Interviewer: What is the target, and where does the binder sit?

Designer: The target is ApaG from Photobacterium profundum. A 63-residue minibinder with two helices lies against a surface made mostly of beta strands. All structures and outcomes here are computed predictions, and real binding may differ.

Interviewer: The target sequence is MSANSPPTIKCNVVTHYIEEQSEPNNQRYVFSYTITIRNLGKGSAKLLSRYWLITDANGKRLVIEGEGVVGEQPEIKMNEEYTYTSGTIIETPLGVMQGHYVMGTEDGETFKAEVSPFRLAIPNILH

The starting binder is VKRIKFGELMDALVALVVAEGHVGRALKEAEADPDASQEEIDDLRERYDALSRLVAEARRRLA

Co-folded model of the target and the binder:
């Protein structure tokens, strides 16, 4: 079996600040993020694990990694997409989140699908 | 184990983070208090560590 190029994965992210669960006076800022993962490659890609680096405005860093997302390891076929919503808590009104998914190909190989840095920010923080 | 919705898991994570914060502040106060017993400090540290492990697990399940 000849080696194949890894599939192309594109991620789109939308975030929301969850005011009703946040408490700024105690440095608690709750965010959700909804990620759409689209497979632009030529074969199926199975989401095996994720890695997140979250950096707040004080430079505090948190690394989260684990199998799947939201309890699933979705298989994303060519030209299909998978959307899920999750969330996190940071101690400042602004932070940055970035990381990758480890994807598995039909041949049993793996590759990283990078997620470009995206902001976690309360409304109107930087106009 | 029953499937947990995003909202319920987020609520649990928030509650755990709040509890971790309360115990962490109590631990810092006890560590700075020359009159606090070592037994009290050790108990608070054990509780803090247990909460931190639960927070980390909830973050992994959520993320």
């Amino acid at each position: 079996m000849s080696a194949n190029s890894p599939p192309t994965i594109k991620c789109n992210v939308v975030t929301h600040y969850i005011e009703e669960q946040s408490e700024p006076n105690n440095q608690r800022y709750v965010f959700s993020y909804t990620i759409t993962i689209r497979n632009l490659g030529k074969g199926s890609a199975k989401l095996l694990s994720r890695y997140w680096l979250i950096t707040d405005a004080n430079g505090k860093r948190l690394v989260i990694e684990g199998e799947g997302v939201v309890g699933e390891q979705p298989e994303i076929k060519m030209n299909e997409e998978y959307t899920y919503t999750s969330g996190t808590i940071i101690e400042t009104p602004l932070g940055v989140m970035q990381g990758h998914y480890v994807m598995g190909t039909e041949d049993g190989e793996t590759f990283k699908a990078e997620v470009s840095p995206f902001r976690l920010a309360i409304p109107n923080i930087l106009h | 184990v029953k499937r947990i919705k995003f909202g319920e898991l987020m609520d649990a994570l928030v509650a755990l983070v709040v509890a971790e914060g309360h115990v962490g502040r109590a631990l810092k106060e006890a560590e700075a208090d020359p009159d606090a017993s070592q037994e009290e400090i050790d108990d608070l540290r054990e509780r803090y560590d247990a909460l931190s492990r639960l927070v980390a697990e909830a973050r992994r399940r959520l993320a």

What holds them together?

Designer: On the binder's first helix, Phe6 rests against target residues 85 to 87, Met10 against target Val30 and Gly87, and Leu13 against target Ile89, while Asp11 and Val14 meet target Gln21. The binder's C-terminal end reaches target Arg50, Leu62 and Ile64.

Interviewer: What does A63Q do to the binder?

Designer: It outperforms the start in silico and becomes the running best. The terminal alanine touches only target Ile64. Glutamine keeps that contact, lies against and hydrogen-bonds to target Thr88, and bonds through its backbone to target Tyr33 and Trp52. This probably anchors the tail, although binder Leu62 leaves target Gly87.

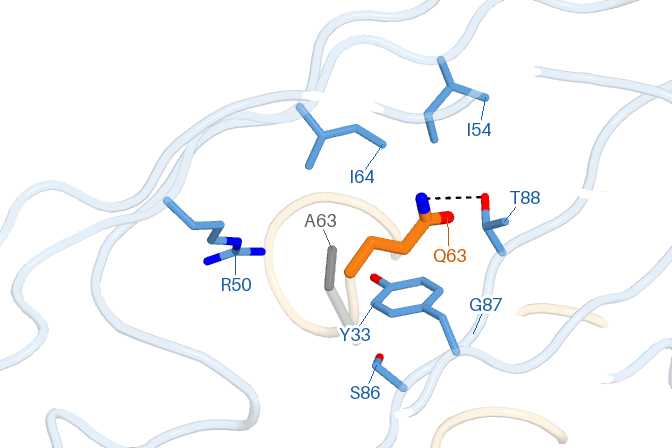
A63Q near target Tyr33, Ile64 and Thr88, with the old side chain gray, the new one orange and target residues blue. These views use one predicted model apiece and draw its polar contacts as dashes; a bond that most other predictions lack is treated as absent in the text.

Interviewer: How about R3L, R25W and L62T together?

Designer: That candidate underperforms the running best in silico. Leucine loses binder Arg3's contacts with target Thr83 and Tyr84, tryptophan loses a faint touch on target Asn26, and threonine keeps the backbone bond to target Ser86. New contacts elsewhere apparently fail to compensate, but no single edit can be blamed.

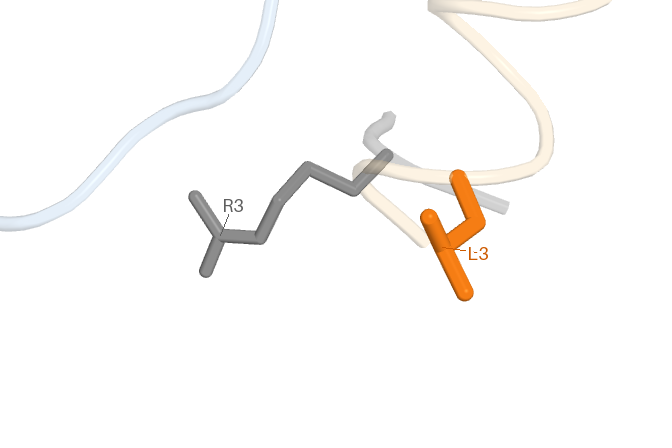
R3L, with the old binder laid onto the new pose and no target residue close enough to draw.

Interviewer: And R60A?

Designer: It is predicted to bind more weakly. The backbone bond to target Arg50 survives, but neighbouring binder Arg59 loses its bond to the backbone of target Ile89. That loss may outweigh the N-terminal loop's new contacts with target Val70 and Glu72.

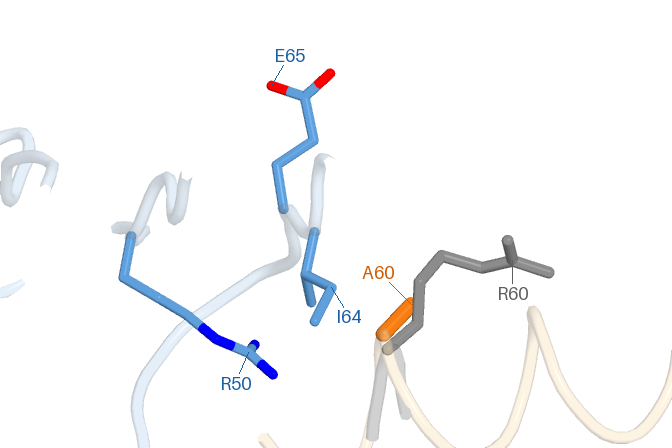
R60A beside target Arg50, Ile64 and Glu65.

Interviewer: What happens with F6Q, V14I and V17I?

Designer: They are predicted to be severely damaging, and the binder cannot be placed reliably. In the running best, Phe6 covers target Thr85 and Ser86, Val14 meets target Gln21, and Val17 meets target Ile89. Trading an aromatic ring for a polar amide could weaken this face, or the larger isoleucines could crowd it.

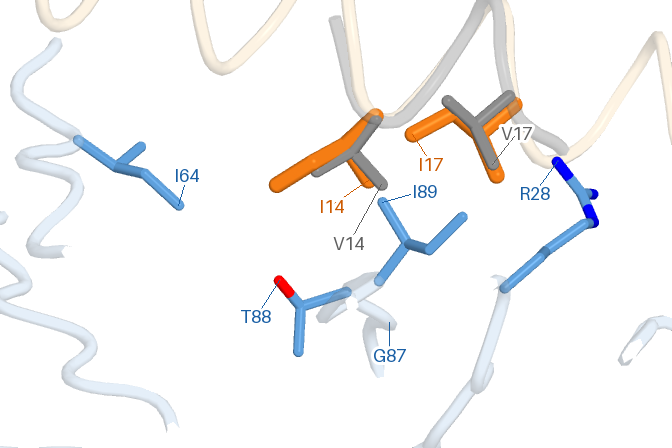
V14I and V17I near target Arg28, Thr88 and Ile89, with the old binder laid onto the new pose.

Interviewer: What about Q63Y?

Designer: Tyrosine underperforms glutamine in silico. It keeps the old contacts and adds target Ile54, Gly87 and Ile89, but binder Phe6, Val17 and Arg59 each lose a contact. The bulky ring may gain its local fit at the expense of the wider interface.

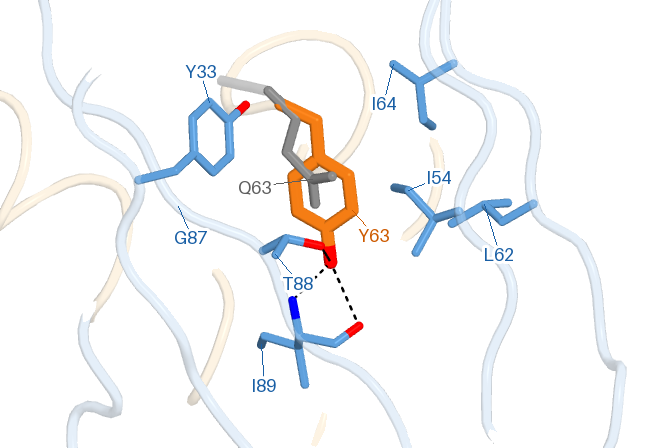
Q63Y among target Tyr33, Ile54, Ile64, Thr88 and Ile89.

Interviewer: How do V14N, R59V and R61W fare?

Designer: Predicted binding is far weaker, with no dependable placement. Binder Arg59 otherwise lies across target Leu62 and Ile64 and bonds to the target's Ile89 backbone, which a valine side chain cannot do. The edits also alter binder Val14, against target Gln21, and binder Arg61, which grazes target Arg50, so the cause may be shared.

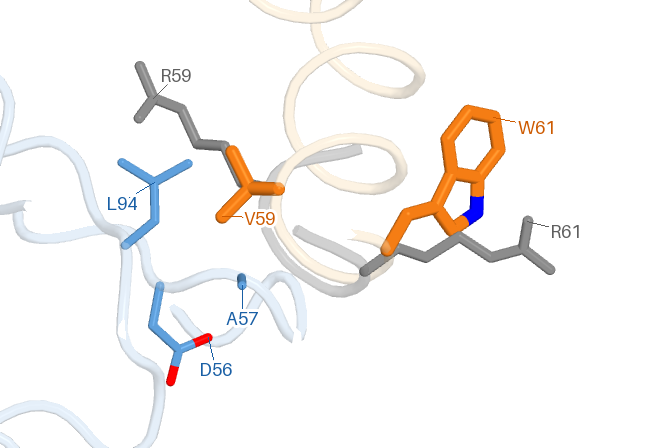
R59V and R61W near target Asp56, Ala57 and Leu94, with the old binder laid onto the new pose.

Interviewer: And R3I with M10T?

Designer: This candidate underperforms by a wide margin in silico. Binder position 3 again loses target Thr83 and Tyr84. Where methionine reaches target Gly87 and Ile89, threonine only brushes target Gln21, perhaps being too short and polar for that patch. Either loss could matter.

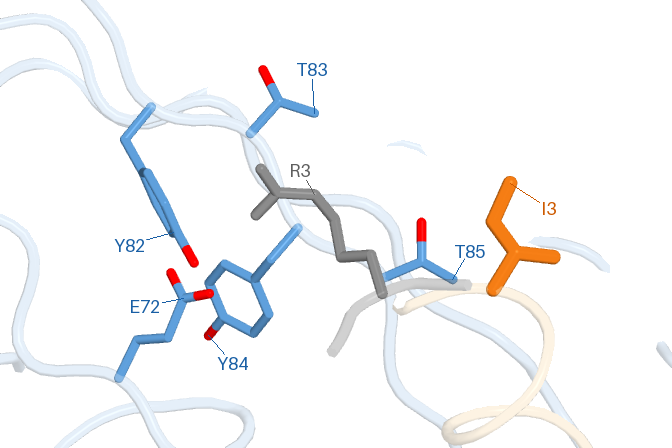
R3I beside target Glu72, Thr83 and Tyr84.

Interviewer: What comes of V1R with R60V?

Designer: The pair is predicted to be advantageous, and both edits join A63Q in the running best. Binder position 1 trades a glancing contact with target Glu72 for one with Gly71. Valine keeps the backbone bond to target Arg50, and binder Leu62 regains target Gly87. Removing a positive charge near target Arg50 cannot be the whole explanation, since alanine does that too. Valine's bulk or the new arginine may contribute.

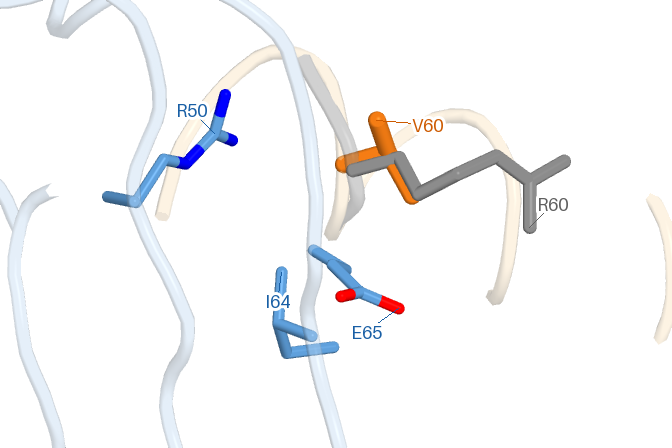
R60V beside target Arg50, Ile64 and Glu65.

Interviewer: What about K5L, A32R and L54K?

Designer: Together they are predicted to be tolerated, with no clear gain, so the running best stays. None of these positions holds a lasting target contact before or after. Elsewhere, binder Arg3 and Leu62 add contacts with target Thr83 and Ser86, respectively.

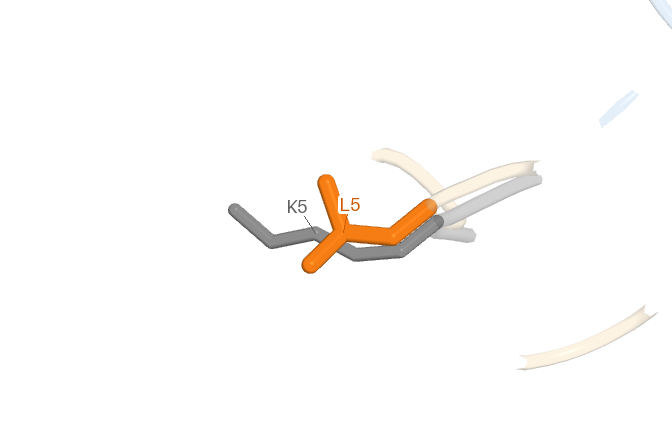
K5L, with no target residue close enough to draw.

Interviewer: And K5L alone?

Designer: It is predicted to be strongly damaging. Neither lysine nor leucine steadily engages the target, yet binder Phe6, Met10 and Val14 lose contacts with target Thr85, Val30 and Gln21, despite some gains elsewhere. The first helix may shift. The contacts do not explain why the same edit is tolerated alongside A32R and L54K.

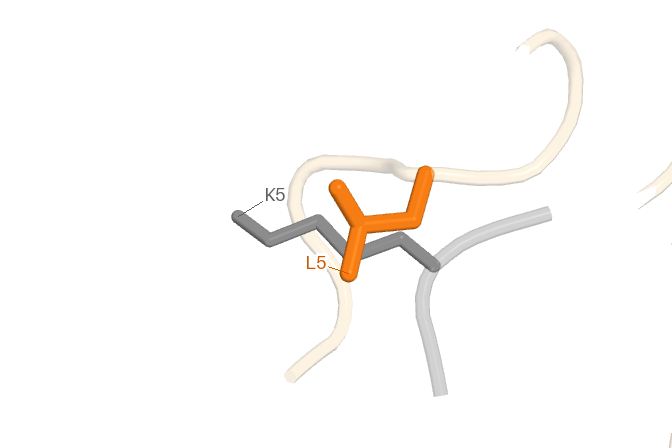
K5L as a single edit, with no target residue within drawing range.

Interviewer: How do I4F, M10L and R25Q fare?

Designer: This candidate is predicted to bind more tightly and becomes the running best. Binder Phe4 rests on target Val70, where isoleucine touches both Val70 and Gly71. Binder Leu10 keeps target Val30 and exchanges Gly87 for Gln21, while glutamine drops the faint contact with target Asn26. The aromatic ring may cover the target valine better, but this candidate cannot separate the edits.

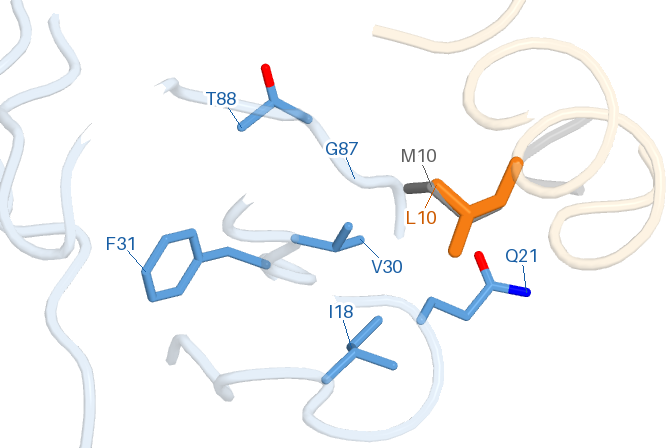
M10L among target Ile18, Gln21, Val30 and Gly87.

Interviewer: What does K5L with Q25R do?

Designer: It underperforms in silico. Binder position 5 still has no stable partner, and arginine restores only the light touch on target Asn26. The binder's N-terminus even gains interactions with target Gly71 and Glu72, so the contacts leave the decline unexplained.

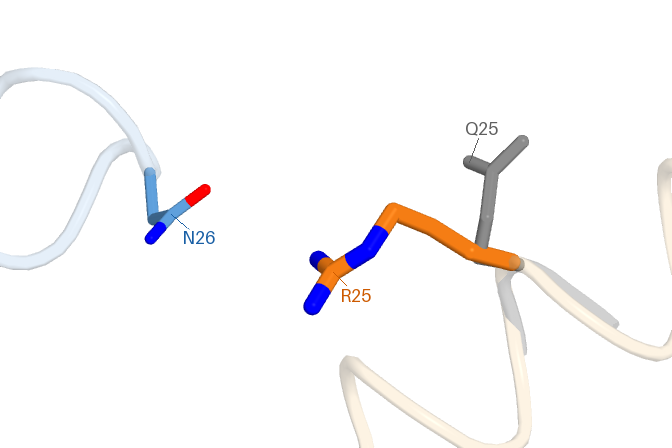
Q25R beside target Asn26.

Interviewer: And F4S with V60P?

Designer: Much weaker binding is predicted. Small, polar serine gives up the hydrophobic contact with target Val70. Proline retains the backbone bond to target Arg50 but may distort the helix, and adjacent binder Arg59 loses a hydrogen bond to target Thr88. Either edit could be responsible.

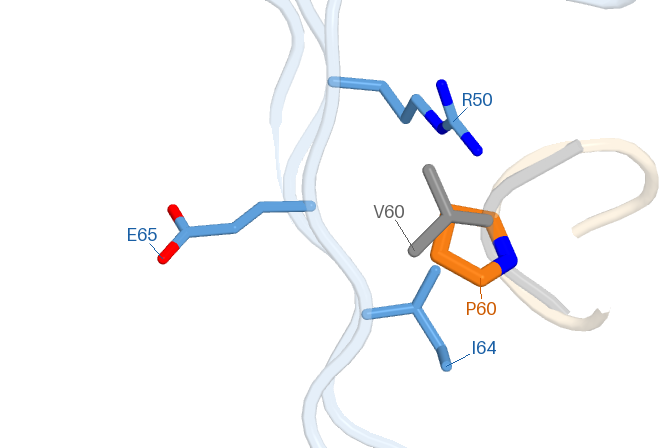
V60P beside target Arg50, Ile64 and Glu65.

Interviewer: What about L10M with Q25R?

Designer: The candidate roughly matches the running best in silico and is not carried forward. Methionine keeps target Val30 and reaches Gly87 and Ile89 in place of Gln21, while arginine skims target Asn26. Since this undoes both companions of I4F at little cost, binder Phe4 probably accounts for that earlier gain.

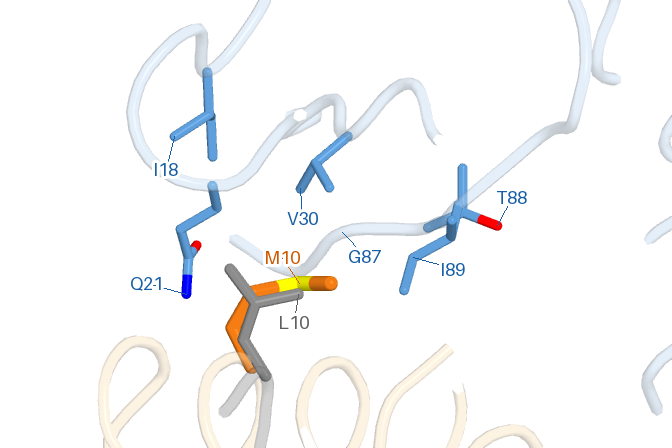
L10M among target Gln21, Val30, Gly87 and Ile89.

Interviewer: How does R59L fare?

Designer: It is predicted to be severely damaging, leaving the binder without a trustworthy placement. Arginine's long carbon stem lies over target Leu62 and Ile64, and the residue hydrogen-bonds to target Thr88 and the Ile89 backbone. Leucine offers hydrophobic surface but lacks the reach and polar tip, which this spot seems to need.

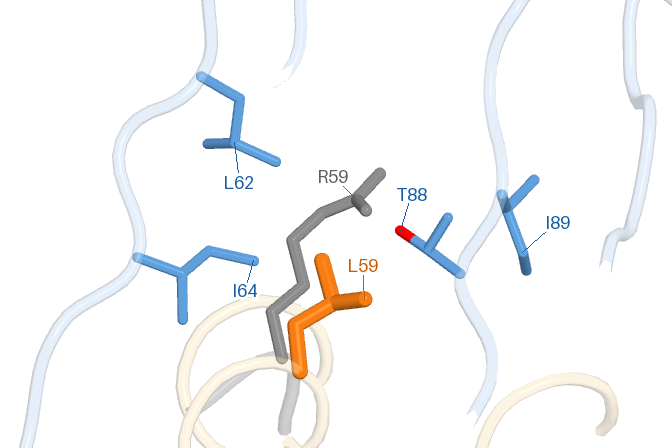
R59L near target Leu62, Ile64, Thr88 and Ile89.

Interviewer: And K5L, Q25R and R61K together?

Designer: They underperform the running best in silico. Binder positions 5 and 25 have no persistent contacts either way, and lysine, like arginine, only grazes target Arg50. Binder Arg1 gains a bond to the backbone of target Val70, so the contacts offer no clear cause.

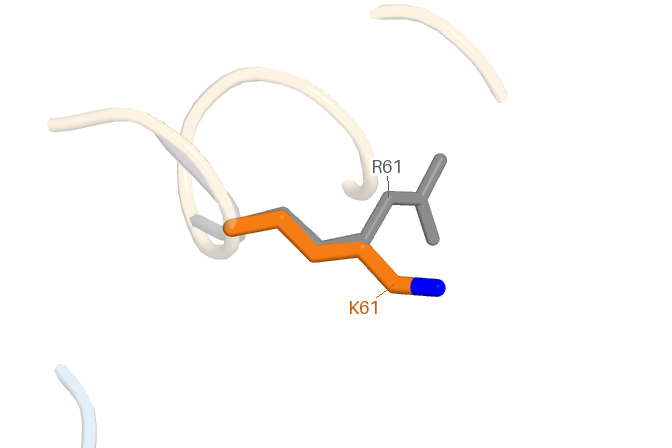
R61K, with no target residue close enough to draw.

Interviewer: Which design is best overall?

Designer: The one carrying V1R, I4F, M10L, R25Q, R60V and A63Q. It far outperforms the start in silico, although confidence in its predicted interface is only moderate.

Its sequence is RKRFKFGELLDALVALVVAEGHVGQALKEAEADPDASQEEIDDLRERYDALSRLVAEARVRLQ

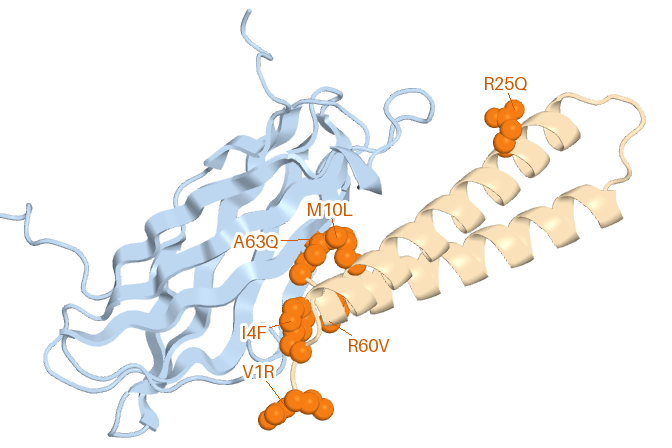
The final complex, with the target pale blue, the binder pale orange and side chains that differ from the start as orange spheres.

Interviewer: What does this target want from a binder?

Designer: At the binder's C-terminal end, the predictions favor Arg59 and Gln63, which both combine contact with target Ile64 and hydrogen bonding to target Thr88. Binder positions 60 and 62 supply backbone bonds to target Arg50 and Ser86.

Toward the other end, they favor a largely hydrophobic face: binder Phe4 on target Val70, binder Phe6 over target Ser86 and Gly87, leucine or methionine at binder position 10 against target Val30, and binder Leu13, Val14 and Val17 around target Ile89. Binder Asp11 adds a hydrogen bond to target Gln21.

In the binder, they disfavor leucine at 59, alanine at 60, tyrosine at 63 and usually leucine at 5. Polar replacements at 4, 6, 10 or 14, proline at 60 and loss of Arg3 also look risky, though those appear only in combined edits. Extra local contacts seem to help little when the rest of the interface loosens.